Variants of a minibinder against bacterial RNA-binding protein S4

The binder covered a surface of bacterial RNA-binding protein S4 where helices, strands and loops meet. Nonpolar side chains lay there beside small hydroxyl-bearing residues and positively charged lysines and arginines.

Target sequence: MEPPSSLRVDKWLWAARFFKTRSLAAAACAGGKVDVNDDAAKPARLVRPGDVIKVTLPQGRRRVARVLVLDDRRGSGEAARRLYEDLTPPEPPRIRQARPPLRPPGAGRPTKRERRDIDQLRGR

Starting minibinder, 85 residues: DRFDELAEEMRRLVRRNGLDVEKHMEIFREGLEELKRAPPSEFFDIQVRYMEALERLGPLSEEVLDEMAKIFMAAIEEIKRRRAQ

The two are predicted to dock like this:
């Protein structure tokens, strides 16, 4: 049997470790969080090597990946990084309004130091 | 009631895997309440937060985590169905 020339984007995202489970990857696609070559992708959308996938994650984070390898098995984090070329732009523009997330689990009220986090965004 | 059926399905899954039933059912019910208040555009973010809360309760195999994700997705579909009325 010849190797497959395409793979469902939800399976590929899971194999590449963008999402922790296959169902979560499918939910991201169904929720409009995944574009393939600038088109919104349904979970069953087929991808091929060379396709560019954009993933919108919670809190407005974005990742951009070019597909390199079609593998439907989920290996280690290192193996997963071999499945794609990371095209995510460095540092998002500072022009966007950055708000601290609602209190993360276990976090207290913002202190004076935590107000400086807005200047860093990720100053946690 | 469909939400009762999904809660019972989640409870059986949690119990079958030897997990803390009270804590898991609390998180599931909290997730349901958030879904009931939210527009559909927020459903994926709520699901991600639910999955993160699951991981804070302890390690879960990917298979169990995926089964829990499917039950949560079924709750999302039930909410969509009721809102279409």
């Amino acid at each position: 049997m010849e190797p497959p020339s395409s793979l469902r984007v939800d399976k590929w995202l899971w194999a590449a470790r963008f999402f922790k489970t296959r169902s979560l990857a499918a939910a991201a696609c169904a929720g409009g969080k995944v574009d393939v070559n600038d088109d919104a992708a349904k979970p069953a959308r087929l991808v091929r090597p060379g396709d560019v996938i954009k993933v919108t994650l919670p809190q407005g984070r974005r990742r951009v990946a070019r597909v390199l390898v079609l593998d439907d098995r989920r290996g280690s984090g290192e193996a997963a990084r071999r499945l794609y070329e990371d095209l995510t732009p460095p540092e998002p523009p500072r022009i966007r309004q950055a708000r601290p997330p609602l209190r993360p689990p276990g976090a207290g009220r913002p202190t004076k130091r935590e107000r400086r986090d807005i200047d860093q965004l990720r100053g946690r | 009631d469909r939400f009762d059926e999904l809660a019972e399905e989640m409870r059986r899954l949690v119990r079958r895997n030897g997990l803390d039933v009270e804590k898991h059912m609390e998180i599931f019910r909290e997730g349901l309440e958030e879904l009931k208040r939210a527009p559909p555009s927020e459903f994926f973010d709520i699901q991600v937060r639910y999955m993160e809360a699951l991981e804070r309760l302890g390690p879960l195999s990917e298979e169990v985590l995926d089964e829990m994700a499917k039950i949560f997705m079924a709750a999302i579909e039930e909410i969509k169905r009721r809102r279409a009325q």

Every structure and binding outcome described here was computed, and none was measured.

The starting design met the target with two helices. Helix 3 presented F44, Q47, V48 and E55, and helix 4 presented E62, L65, D66 and M73. Each mutant was made from, and compared with, the best design so far, called the current lead. All edits were in the binder.

1. D66→Q, in helix 4, was predicted to be strongly deleterious. In the current lead, D66 rested against target T21 and formed hydrogen bonds with target T21 and S23, including the backbone of S23. The mutant could not be placed reliably on the target. Glutamine is longer than aspartate and uncharged, so the site probably depended on a short carboxylate to accept these closely spaced hydrogen bonds.

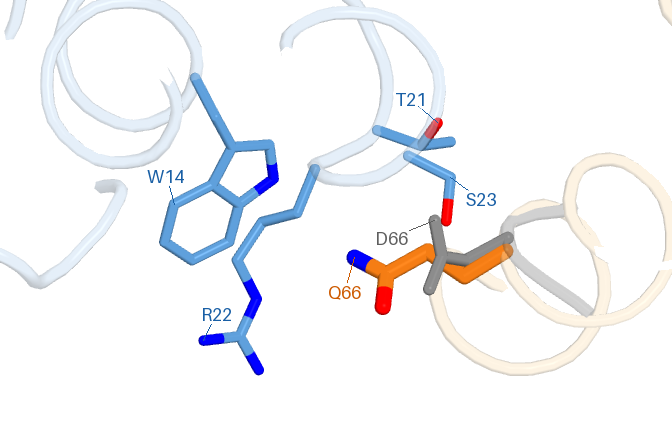
D66→Q laid onto the earlier pose, with the old side chain in gray, the new one in orange, and target W14, T21, R22 and S23 in blue. These views use one predicted model apiece and draw its polar contacts as dashes; the discussion ignores those that don't recur across predictions.

2. With S41→D in helix 3 and E62→F in helix 4, predicted affinity fell sharply. Binder S41 had only grazed target K33, whereas E62 had packed against target W14, hydrogen-bonded to it and formed a salt bridge with target R74. No dependable pose emerged. Phenylalanine can make neither polar interaction, which suggests E62→F as the main cause, although the edits were not separated.

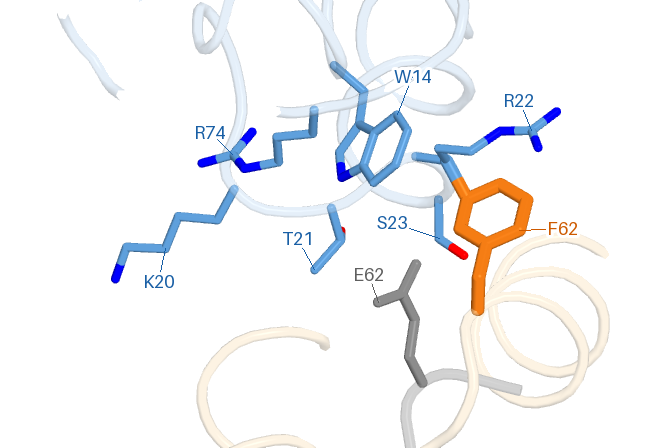
E62→F with target W14, K20, T21 and R74.

3. Q47→V in helix 3 and D66→L in helix 4 were together predicted to weaken binding greatly. Binder Q47 had lain against target L24, and the mutant's position was too uncertain to show new contacts. Leucine has roughly the shape of aspartate, but its side chain cannot hydrogen-bond to target T21 or S23. The shorter valine may also have given up some packing.

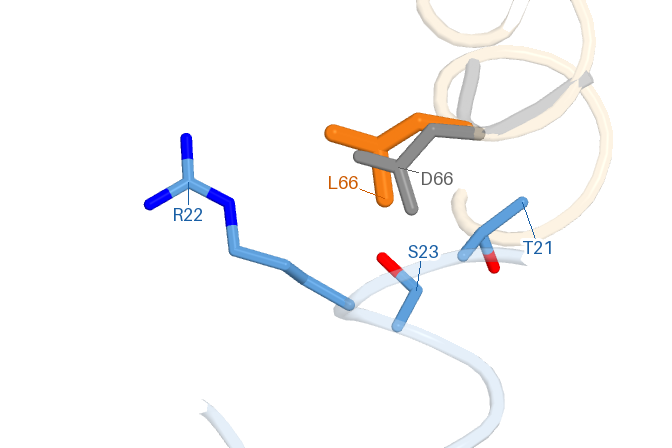
D66→L laid onto the earlier pose, beside target T21, R22 and S23.

4. The helix 4 edits E62→K and K70→Q made the design far less likely to bind, by the model. Binder K70 had made only marginal contact with target S23, while E62 had engaged target W14 and R74. The model gave no trustworthy arrangement for the complex. A plausible reason is that lysine at position 62 turned attraction to the target arginine into repulsion.

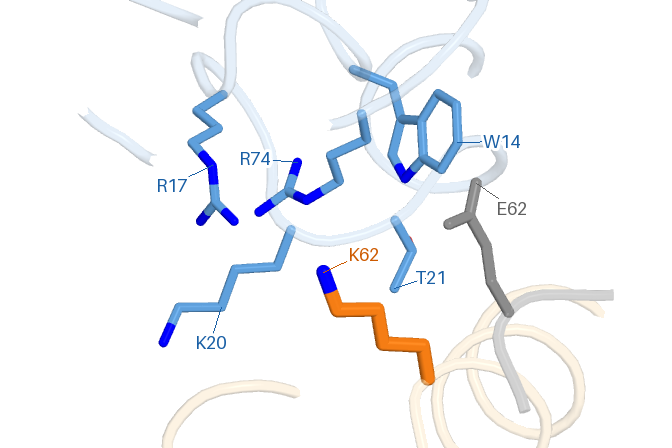
E62→K among target W14, R17, K20 and R74.

5. Combining P40→R in helix 3 with K70→E in helix 4 was predicted to be highly deleterious. Binder P40 had no persistent target contact and K70 only brushed target S23, yet the mutant lacked a reliable pose. These contacts did not explain so large a loss.

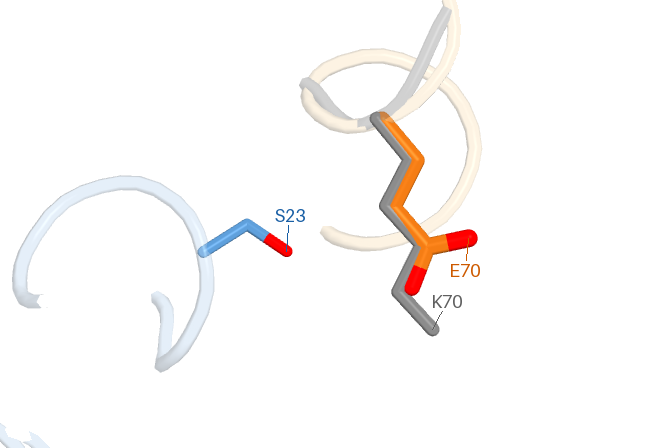
K70→E laid onto the earlier pose, near target S23.

6. F44→Y in helix 3, paired with D66→Y in helix 4, lowered predicted affinity steeply. Binder F44 had nestled among target F19, L24, A27, A28 and K33, a largely nonpolar patch that may accommodate an added hydroxyl poorly. At position 66, a bulky ring replaced the carboxylate that had bonded to target T21 and S23. Either edit could have accounted for the absence of a well-defined complex.

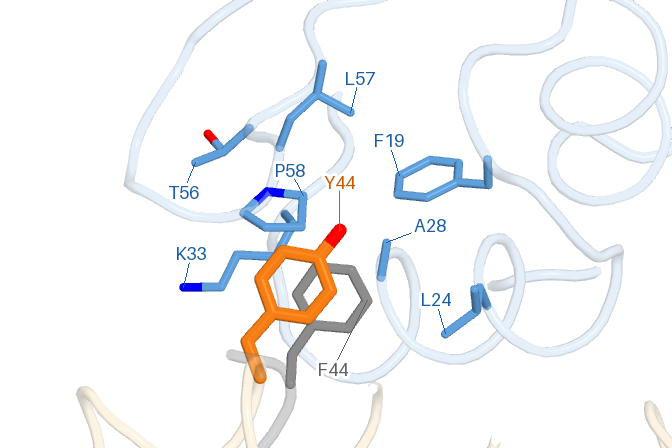
F44→Y with target F19, L24, A28, K33 and L57.

7. The mutant carrying Q47→W in helix 3 and D66→L in helix 4 was predicted to bind much more weakly. It could not be positioned with confidence, so any contact between the tryptophan and target L24 remained unknown. D66→L had now fared badly alongside both a small and a large residue at position 47, which pointed to the lost aspartate as the shared problem.

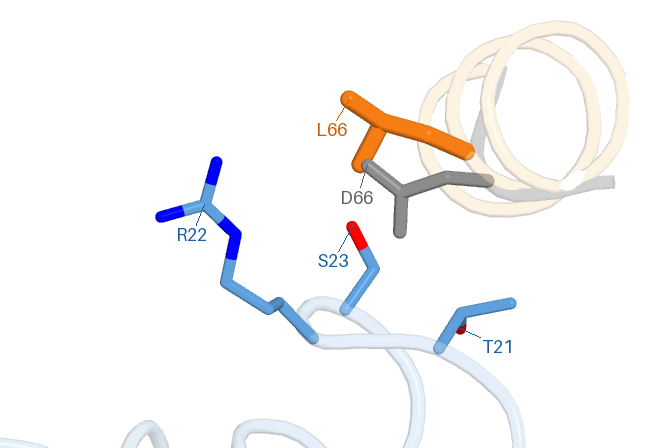
D66→L superimposed on the earlier pose, with target T21, R22 and S23.

8. D45→W and R56→L, both in helix 3, were predicted to weaken binding. Binder D45 had lightly touched target K33 and P58, and R56 had no regular partner on the target. The mutant's placement was uncertain. Both edits exchanged a charged side chain for a hydrophobic one, but the sparse contacts did not establish why that was unfavorable.

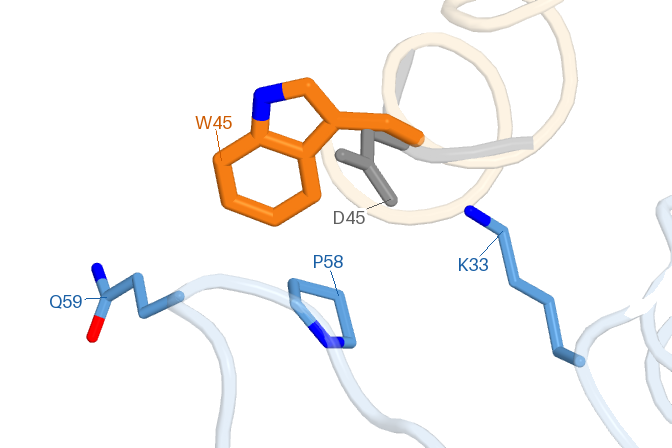
D45→W laid onto the earlier pose, beside target K33, P58 and Q59.

9. K23→R in helix 2 and R49→Y in helix 3 were predicted to be beneficial. Binder position 23 made no sustained target contact before or after. R49 had made none either, but Y49 lightly touched target P58 and Q59. An aromatic ring can pack against proline, and removing a positive charge may have helped near a basic target, though such faint contact was thin evidence. Both edits were carried forward in the current lead.

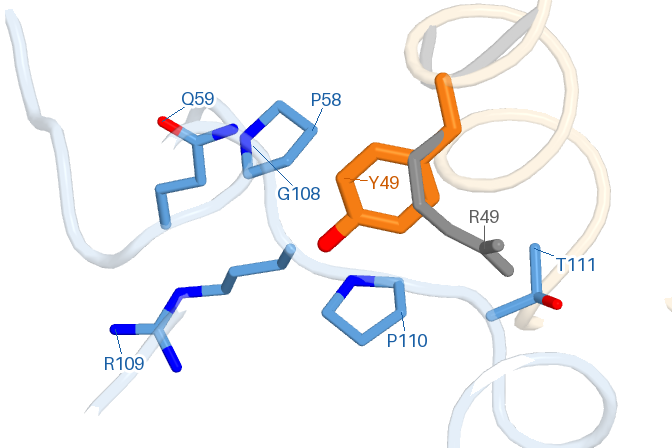
R49→Y with the old binder laid onto the new pose, showing target P58, Q59 and R109.

10. After E34→K in helix 2 and F44→Y in helix 3, the design was much less likely to bind, by the model. Binder E34 had no stable target contact at this stage, whereas F44 occupied the patch around target L24 and A28. No convincing pose was found. The tyrosine hydroxyl was again a suspect, as was the added positive charge.

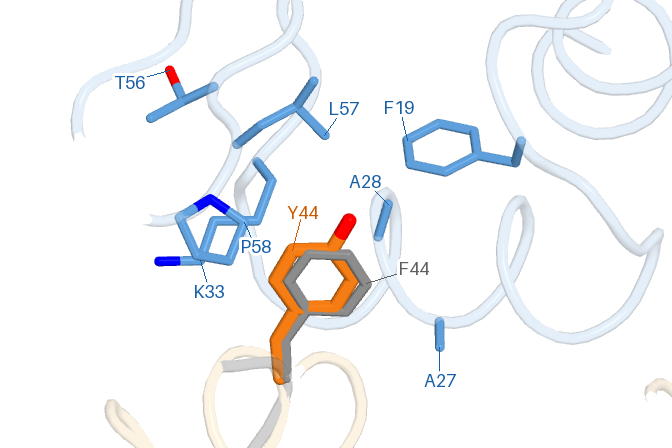
F44→Y laid onto the earlier pose, among target F19, A27, A28 and K33.

11. With V48→W in helix 3, predicted affinity rose. Valine had packed only against target P58, but tryptophan reached target F19, L24 and L57 as well. The binder shifted, bringing its M51 against target L24. The broad indole ring probably covered a hydrophobic surface that valine was too small to span. Because the edit was made alone, the gain could be assigned to it, and W48 joined the current lead.

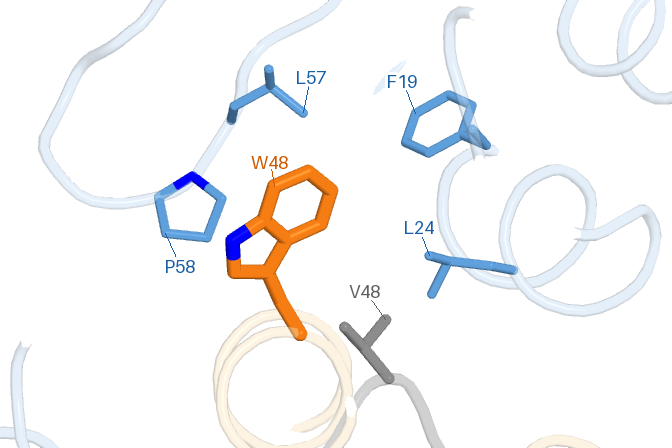
V48→W with target F19, L24, L57 and P58.

12. S41→D in helix 3 together with M73→E in helix 4 was predicted to be deleterious. Binder M73 had packed against target S23 and A27, but glutamate kept only A27, and position 41 lost its slight touch on target K33. As the pose moved, binder E30 left target L102, Q47 left target L24, and E62 lost its hydrogen bond to target W14. A carboxylate probably suited the small, uncharged target residues less well than methionine, although S41→D may have contributed.

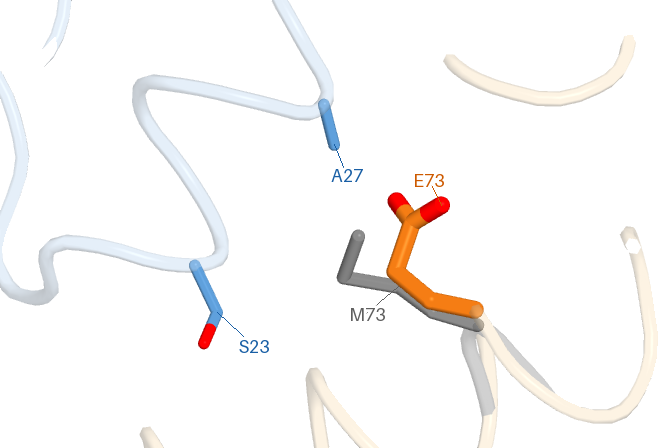
M73→E beside target S23 and A27.

13. E34→Y in helix 2 and F44→Y in helix 3 reduced predicted affinity. Binder E34 had by now come to rest on target R103, and Y34 lay on target L102 instead. Y44 kept target A28 and K33, added L57 and hydrogen-bonded to the backbone of T56, but gave up F19, L24 and A27. In the altered pose, binder A69 met target L24 and K70 met target S23, while D45 lost a salt bridge to target K33 and W48 parted from target L24. Satisfying the hydroxyl may have drawn the ring at position 44 out of its nonpolar seat.

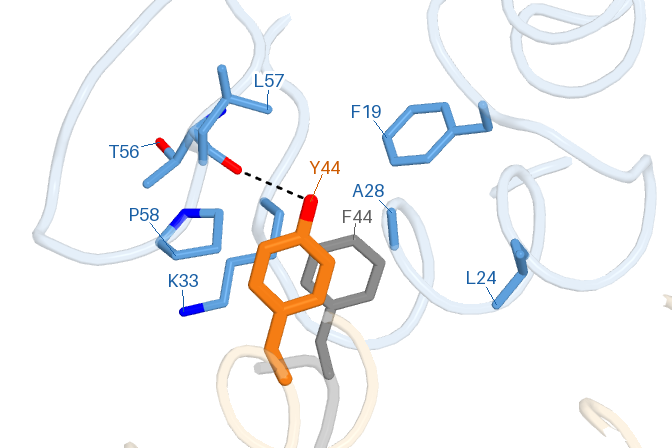
F44→Y with target L24, A28, K33, T56 and L57.

14. I46→V and A53→R, both in helix 3, were predicted to strengthen binding. Binder I46 had skimmed target L102, and neither new side chain held a lasting target contact. The binder moved so that its Y49 packed against target R103 and its A69 against target S23. Meanwhile binder E30, D45 and Q47 lost their packing on target L102, P58 and L24, respectively. The edited residues' own contacts did not explain the gain, which may have been indirect. Both edits entered the current lead.

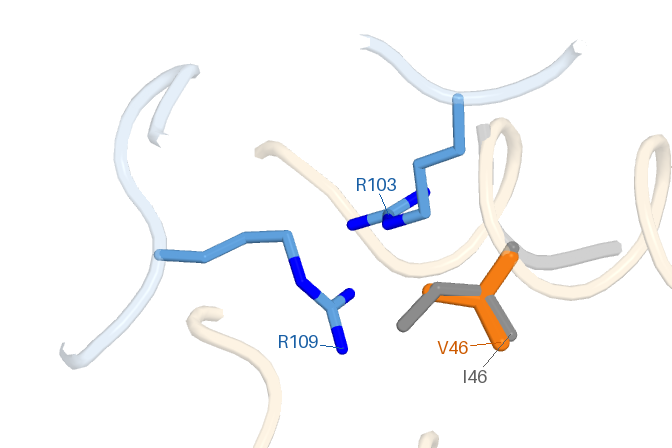
I46→V with the old binder laid onto the new pose, showing target R103 and R109.

15. The helix 3 pair F44→Y and M51→W produced a large fall in predicted affinity. In the current lead, F44 sat against target L24, A27, A28 and K33, and M51 only just reached target L24. The mutant had no reliable pose. Enlarging two side chains near the same leucine may have crowded the interface, and the result fitted the losses in the earlier mutants containing Y44.

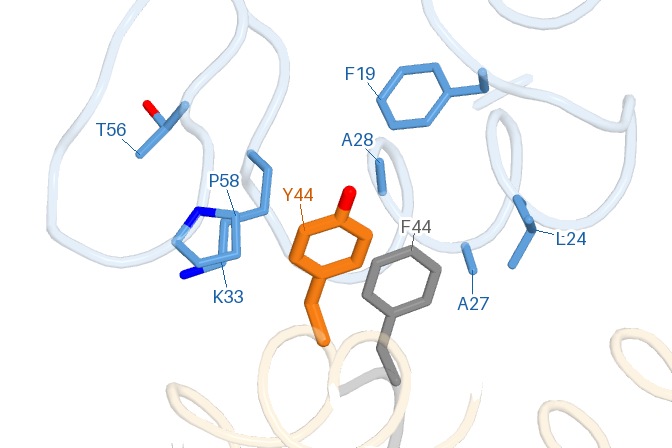
F44→Y among target F19, L24, A27, A28 and K33.

16. E42→P, in helix 3, left the design far less likely to bind, by the model. Binder E42 had packed against target R109 and formed a salt bridge with it, while proline made no consistent contact. The pose changed, and binder Y49 came away from target R103. Losing the charge pair was a likely cause, but proline also lacks a backbone amide hydrogen and may have distorted the helix.

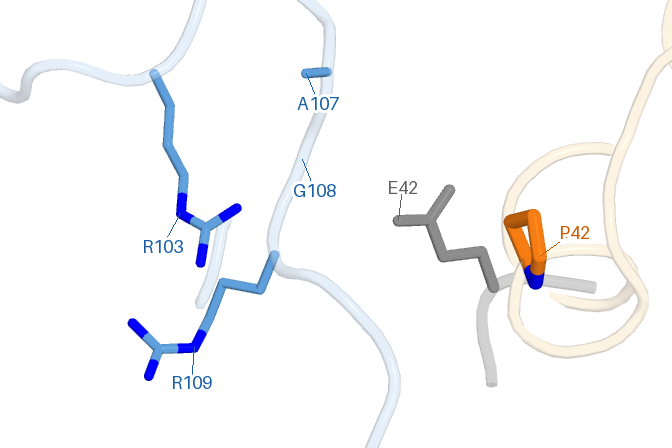
E42→P with target R103, A107, G108 and R109.

17. E52→Y and R56→W, both in helix 3, were predicted to be severely deleterious. Binder E52 had no regular target contact, and R56 had only grazed target L102. In a shifted pose, Y52 brushed target L102 and W56 lay against target L102, R103 and P104. The added packing did not account for the loss, and showed that a design can gain contacts while its predicted affinity falls.

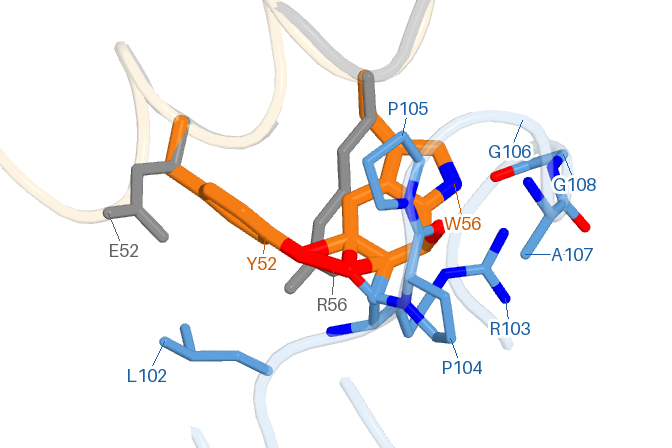
R56→W and E52→Y with the old binder laid onto the new pose, showing target L102, R103 and P104.

The best design overall was mutant 14, which carried K23→R, I46→V, V48→W, R49→Y and A53→R. By the model, it was far more likely to bind than the starting design.

Final sequence: DRFDELAEEMRRLVRRNGLDVERHMEIFREGLEELKRAPPSEFFDVQWYYMERLERLGPLSEEVLDEMAKIFMAAIEEIKRRRAQ

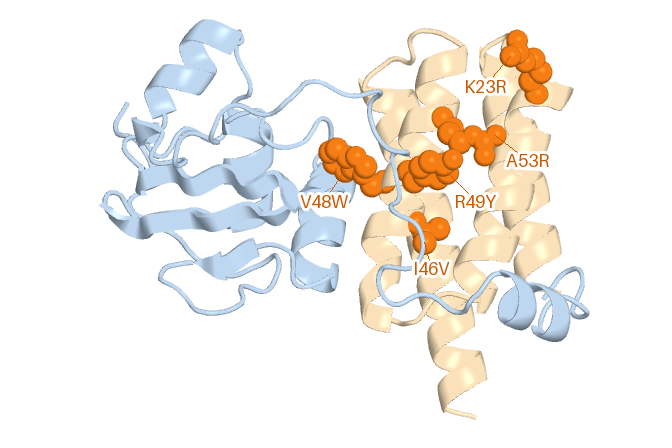
The whole final complex, with the target in pale blue, the binder in pale orange, and side chains that differ from the start as orange spheres.

Against this target, the predictions favored an aromatic center on binder helix 3, with F44 against target L24, A27, A28 and K33, and W48 across target F19, L24, L57 and P58. Tryptophan at position 48 was the only improvement traced to a single edit. On helix 4, they favored the short carboxylate of D66, hydrogen-bonded to target T21 and S23, where even glutamine was a poor substitute. Nearby, the nonpolar A69 and M73 covered target S23, with M73 also reaching target A27.

Around this center, the favored design matched acidic side chains to the target's basic ones: binder E34 and E42 to target R109, D45 to target K33, and E55 to target K20. Binder E62 hydrogen-bonded to target W14, L65 lay against target K20, and Y49 rested on target L102 and R103. Of these binder positions, only 42 was edited alone.

The predictions argued most directly against replacing D66 or putting proline at position 42. They also disfavored tyrosine at 44, phenylalanine or lysine at 62, glutamate at 73, and large hydrophobic residues at 45, 52 and 56, although each of those edits was seen only alongside another.